# Reading a Nanobody Interface on DNA Protection During Starvation Protein 2

The target is the bacterial DNA protection during starvation protein 2, and both chains are numbered sequentially from the first residue shown.

Target sequence: MKIDIGITDKQRKKVADGLSHFMADAYTLYMKTHNYHWNVTGPMFNSLHLMFEGQYNEQWIALDAIAERIRSLGFKAPGTYAQLAKLTSIAEDAEGMTPEAKEMIKQLVLGNEAVCRSARKVLKAADEAGDEPTADLLTQRLVIHEKNAWMLRSLLD

Starting nanobody: QVQLVESGGGSVQAGGSLRLSCAASGYTDDIFVTAWFRQAPGKGDERVAVIFPFYGFANYADSVKGRFTISQDNAKNTVYLQMNSLKPEDTALYYCASISIGRDLSLSLNWGQGTQVTVSS

All structures here are computed, and each verdict comes from predicted interface scores, not from measured affinities.

## CDR3 beside the target's Trp150

The first mutant carried I101P, in CDR3 of the binder. By the score it was neither superior nor inferior to the starting design, which stayed the running best. Ile101 had rested against the target's Trp150. In the mutant, Pro101 made only slight contact with the target's Met151, while the binder's Leu105 gained a contact with Leu155 of the target. That new nonpolar contact may have made up for the weaker one at position 101.

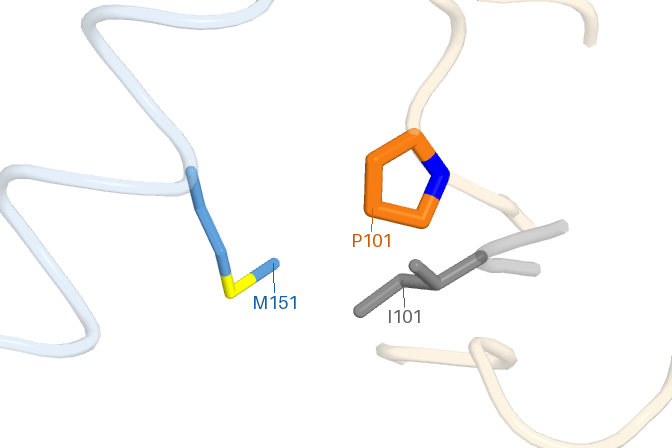
I101P beside the target's Met151, with the old side chain in gray, the new one in orange and the target's residue in blue. Throughout, dashed lines are the polar contacts of just the one model drawn; only those that persist from model to model count as bonds in the text.

## CDR2 and CDR1 around Tyr55 and Phe32

The next mutant carried Y55H, in CDR2, and was predicted to bind far worse than the running best. Tyr55 of the starting design lay against the target's Gly54, Gln55 and Glu58 and formed a hydrogen bond with its Asn148. The model did not place the His55 mutant reliably, so its contacts cannot be read. Histidine has an aromatic ring too, but a smaller one without tyrosine's hydroxyl, which probably made it a poor substitute.

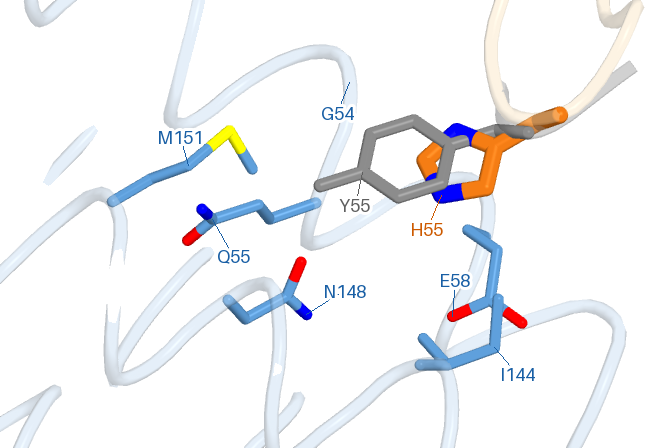
Y55H, laid onto the earlier design's pose, near the target's Gly54, Gln55, Glu58, Ile144, Asn148 and Met151.

F32L, in CDR1, came next, and the modelled interface deteriorated plainly. The starting design was still the running best. Its Phe32 had covered two methionines of the target, Met51 and Met151. No dependable placement was predicted for Leu32. Leucine is also nonpolar, but it is smaller and has no aromatic ring, so it may have covered the methionines less fully.

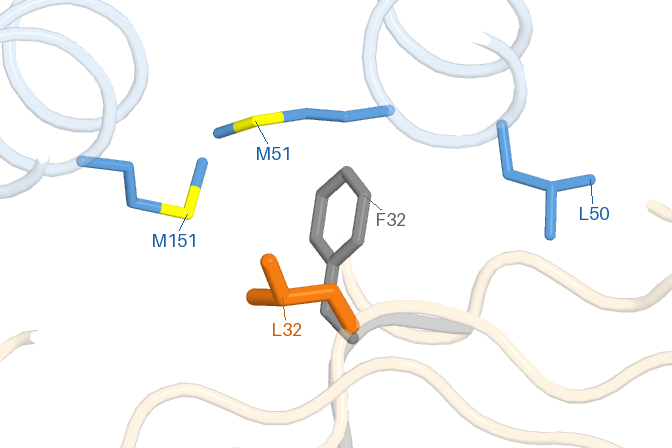
F32L near the target's Leu50, Met51 and Met151.

Position 55 was then mutated again, this time with Y55Q. This mutant fell far behind the running best in the prediction. The side chain it replaced was the same Tyr55, with its contacts to Gly54, Gln55 and Glu58 and its hydrogen bond to Asn148 of the target. The pose of Gln55 was too uncertain to interpret. Glutamine can form hydrogen bonds but lacks an aromatic ring, which suggests that polarity alone was not enough here.

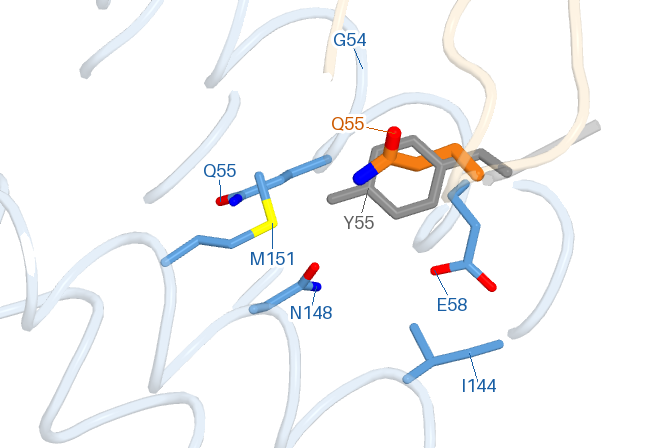
Y55Q near the target's Gly54, Gln55, Glu58, Ile144, Asn148 and Met151.

The following mutant combined Y55F/I101P, and it was expected to reduce affinity greatly relative to the running best. It replaced Tyr55, which touched the target's Gly54, Gln55, Glu58 and Asn148, and Ile101, which touched Trp150. Neither new side chain was positioned with confidence. I101P alone had made little difference in this same design, so Y55F, which removes only a hydroxyl, is the likelier cause, though this pair cannot settle the matter.

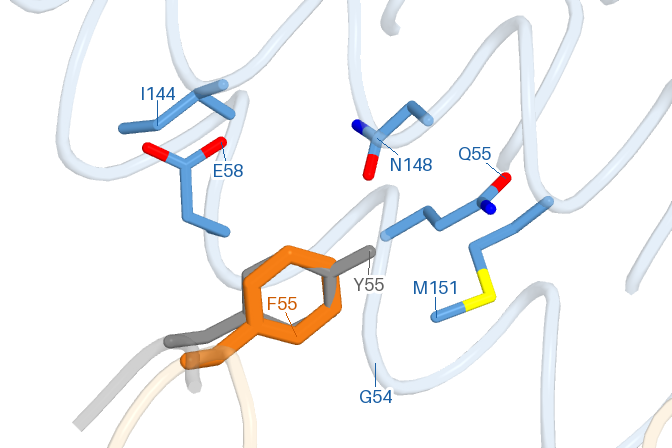
The Y55F mutation near the target's Gly54, Gln55, Glu58, Ile144, Asn148 and Met151.

## CDR2 and CDR3 along the target's helices

The next mutant paired F57I, in CDR2, with I99L, in CDR3. The modelled interface improved, and this mutant became the running best. Phe57 had touched the target's Gly54 and Asn57; Ile57 reached Asn57, Glu58 and Ile61. Leu99 kept the contact with the target's Ser47 but lost the one Ile99 had made with Leu50. Elsewhere, the binder's Tyr55 gained Ile144 and its Leu105 gained Ser154. The nonpolar pairing of Ile57 with the target's Ile61 may have helped, but the two mutations arrived together and the gain cannot be assigned to either.

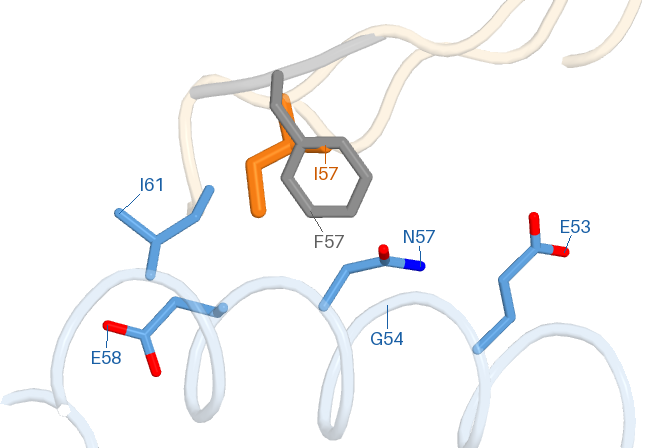
The F57I mutation near the target's Glu53, Gly54, Asn57, Glu58 and Ile61.

Built on that design, the next mutant combined F54Y, in CDR2, with L99K, in CDR3. It came out far behind in the prediction, and the running best was unchanged. Phe54 had rested on the target's Ile144 and Lys147, and Leu99 on its Ser47. With both replaced, the model gave no trustworthy position for either residue. One mutation added a hydroxyl and the other put a positive charge where a nonpolar side chain had been. Either change could have been costly, and the pair does not show which one was.

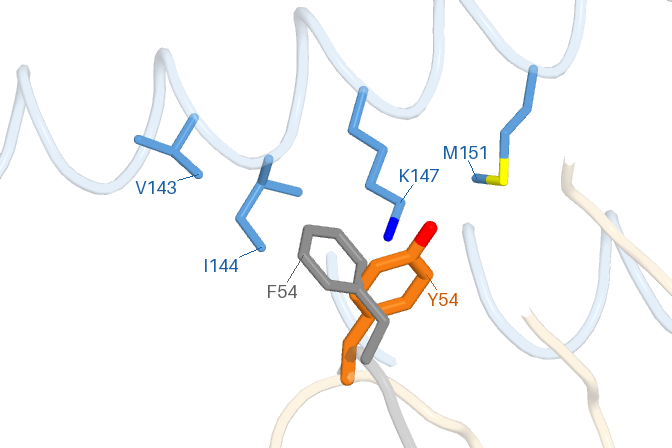
The F54Y mutation, laid onto the earlier design's pose, near the target's Val143, Ile144, Lys147 and Met151.

F52W, again in CDR2, was superior to the running best by the score and took its place. Phe52 had lain against the target's Glu53 and Gly54. Trp52 kept both contacts, and its side chain added a hydrogen bond to the backbone of the target's Leu50. Phe32 lost a contact with the target's Met51 and Leu105 one with Ser154, yet the prediction still favored the change. Tryptophan offers a larger aromatic surface and a polar N–H group that phenylalanine lacks, a plausible source of the gain.

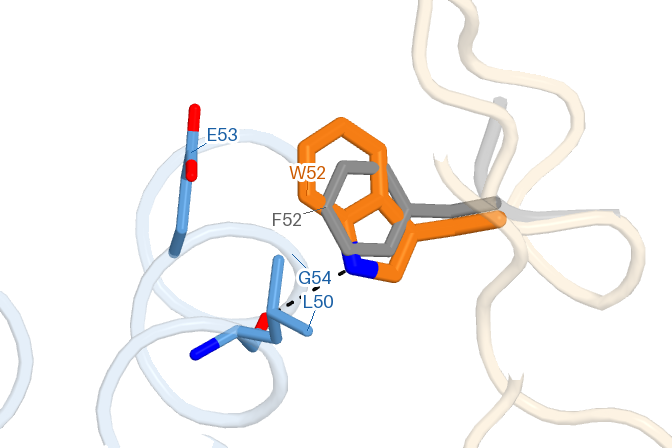
F52W near the target's Leu50, Glu53 and Gly54.

## CDR1 and CDR2 across the target's methionines and Asn148

F32L and Y55H then appeared together in one mutant, F32L/Y55H. It was predicted to bind far worse than the running best, which kept Phe32 and Tyr55. Phe32 had touched the target's Lys147, Trp150 and Met151, whereas Leu32 kept only Met151. His55 retained Glu58 and the hydrogen bond to Asn148 but lost the target's Gly54, Gln55 and Ile144. The binder's Ile57 also lost Ile61. Two smaller side chains probably left less of the target covered, though their separate shares of the loss are not resolved here.

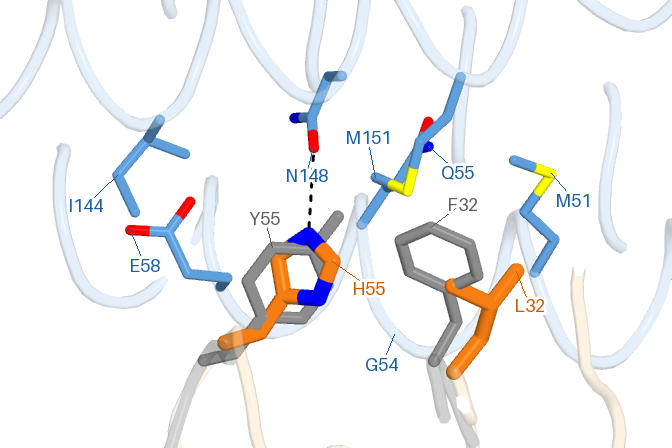
F32L/Y55H near the target's Met51, Gly54, Gln55, Glu58, Ile144, Asn148 and Met151.

The next mutant carried I57F, which restored the starting residue in CDR2 while leaving the rest of the running best in place. Its modelled interface deteriorated, so Ile57 was retained. Ile57 had touched the target's Asn57, Glu58 and Ile61, and Phe57 kept only Asn57. The bulkier aromatic ring seems to have suited this spot less well than the compact aliphatic chain. Because only one residue changed, the comparison gives isoleucine at position 57 support of its own.

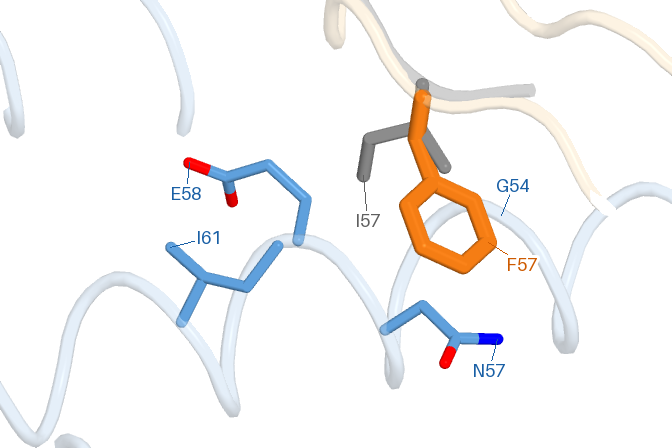
I57F near the target's Gly54, Asn57, Glu58 and Ile61.

Y55F was next tested alone, and it was far inferior to the running best by the score. Tyr55 now touched the target's Ile144 as well as Gly54, Gln55 and Glu58, and it still formed the hydrogen bond with Asn148. Phe55 could not be placed with any certainty. Phenylalanine keeps the aromatic ring and drops only the hydroxyl, so the large penalty suggests that this polar group matters, most likely through Asn148.

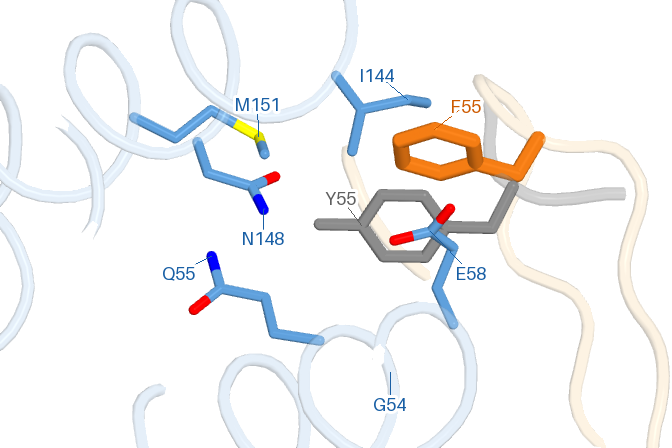
Y55F, laid onto the earlier design's pose, near the target's Gly54, Gln55, Glu58, Ile144, Asn148 and Met151.

## CDR3 at Ser47 and CDR2 at Gly54

L99Y, in CDR3, came out behind the running best in the prediction, and Leu99 stayed. Leu99 had touched the target's Ser47 and Met51, while Tyr99 touched Asn46, Ser47 and Leu50. Around it, the binder's Phe32 exchanged Met151 for Met51, and Tyr55 gained a packing contact with Asn148. The list of contacts did not shrink, so it does not explain the result. The larger, more polar tyrosine may simply have fitted this spot less well.

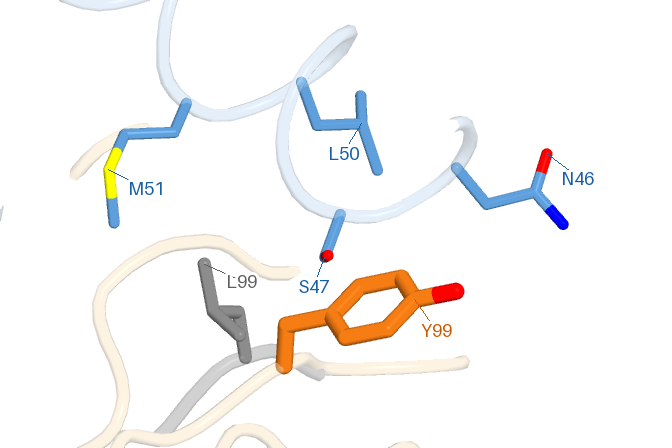
L99Y near the target's Asn46, Ser47, Leu50 and Met51.

The next mutant carried Y55I, and it was expected to reduce affinity severely. The running best kept Tyr55, with its contacts to the target's Gly54, Gln55, Glu58 and Ile144 and its hydrogen bond to Asn148. No firm position was predicted for Ile55. Isoleucine is nonpolar but has neither an aromatic ring nor a hydroxyl, so it could replace only part of what tyrosine supplied.

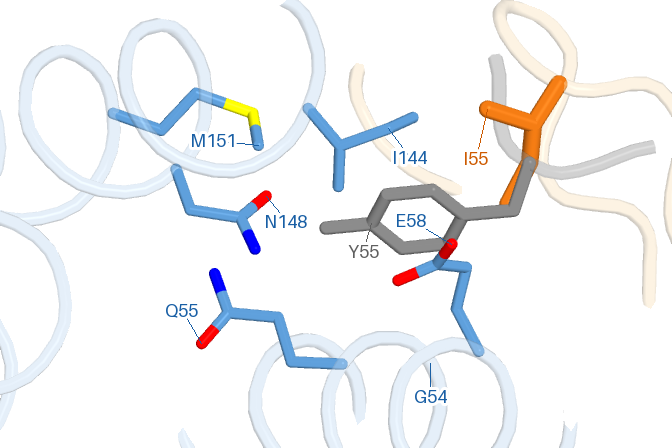
Y55I, laid onto the earlier design's pose, near the target's Gly54, Gln55, Glu58, Ile144, Asn148 and Met151.

W52Y/Y55G changed two CDR2 residues at once, and the modelled interface was much worse than that of the running best. Trp52 had touched the target's Glu53 and Gly54 and bonded to the backbone of Leu50; Tyr55 had its usual contacts, including Asn148. The model was not confident about where either replacement lay. Glycine has no side chain to take over from tyrosine, which could account for much of the loss. What W52Y contributed remains unknown.

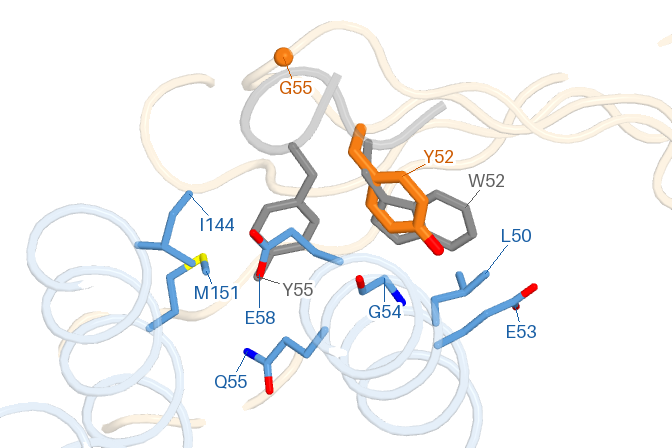
W52Y/Y55G, laid onto the earlier design's pose, near the target's Leu50, Glu53, Gly54, Gln55, Glu58, Ile144 and Met151.

## The far end of CDR3, from Asn46 to Asp157

L109A, near the end of CDR3, was predicted to bind worse than the running best, which kept its leucine. Leu109 had rested on the target's Asn46, and Ala109 held no lasting contact with the target. The binder's Phe32 gained Met51 and its Leu99 gained Leu50, but these did not offset the loss in the prediction. Alanine's side chain is probably too small to fill leucine's place.

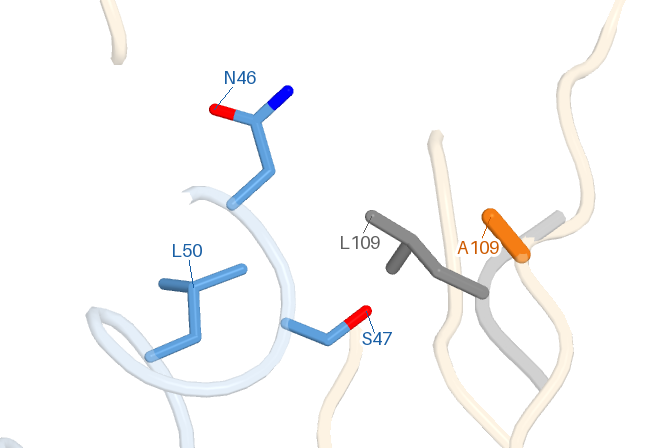
L109A near the target's Asn46, Ser47 and Leu50.

S106K, also in CDR3, came out ahead in the prediction and became the running best. Ser106 had no steady contact with the target, and Lys106 only grazed its Asp157. Phe32 also regained Met51. Lysine is positively charged and aspartate negatively charged, so attraction between them may have contributed, although so slight a contact leaves the explanation tentative.

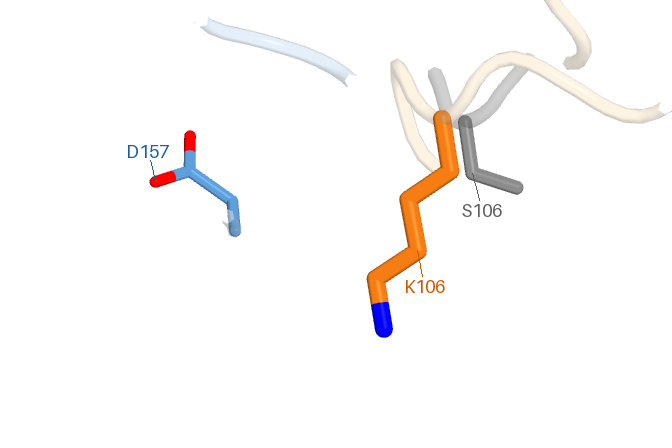
S106K near the target's Asp157.

## The complete interface

The best design overall was therefore the S106K mutant, which also carried F52W, F57I and I99L. It was predicted to bind far better than the starting design, and its modelled interface was a confident one.

Final nanobody: QVQLVESGGGSVQAGGSLRLSCAASGYTDDIFVTAWFRQAPGKGDERVAVIWPFYGIANYADSVKGRFTISQDNAKNTVYLQMNSLKPEDTALYYCASLSIGRDLKLSLNWGQGTQVTVSS

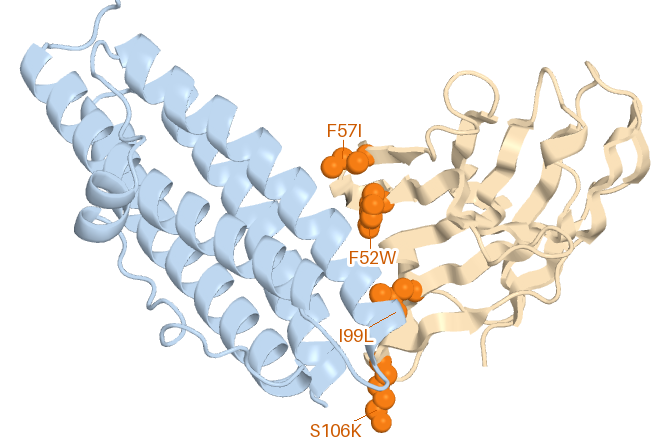
The whole final complex, with the target in pale blue, the binder in pale orange and the side chains that differ from the start shown as orange spheres.

## What this target wants from a binder

The predictions favor tyrosine at binder position 55 above all. His, Gln, Phe, Ile and Gly all came with large losses there, the glycine only alongside W52Y. The site seems to want both an aromatic ring and a hydroxyl, facing the target's Gly54, Gln55, Glu58, Ile144 and Asn148.

Around that tyrosine, the predictions favor broad nonpolar side chains of particular shapes. Phenylalanine at position 32 suited the target's methionines better than leucine. Tryptophan at 52 outdid phenylalanine beside Leu50, Glu53 and Gly54, and isoleucine at 57 outdid phenylalanine near Ile61. Leucine at 109 was preferred to alanine beside Asn46.

Other positions call for more caution. Leucine at 99 was favored over tyrosine, but its advantage over isoleucine was never isolated, and lysine there was tried only together with F54Y. Position 101 accepted isoleucine or proline about equally in the starting design. At 106, a positive charge near Asp157 looks helpful. Binder residues Asp30 and Arg47, in salt bridges with the target's Lys147 and Glu53, were never varied, so their importance is plausible but untested.

What the predictions advise against is trimming the large side chains at 32, 55 and 109, or giving up the hydroxyl of Tyr55.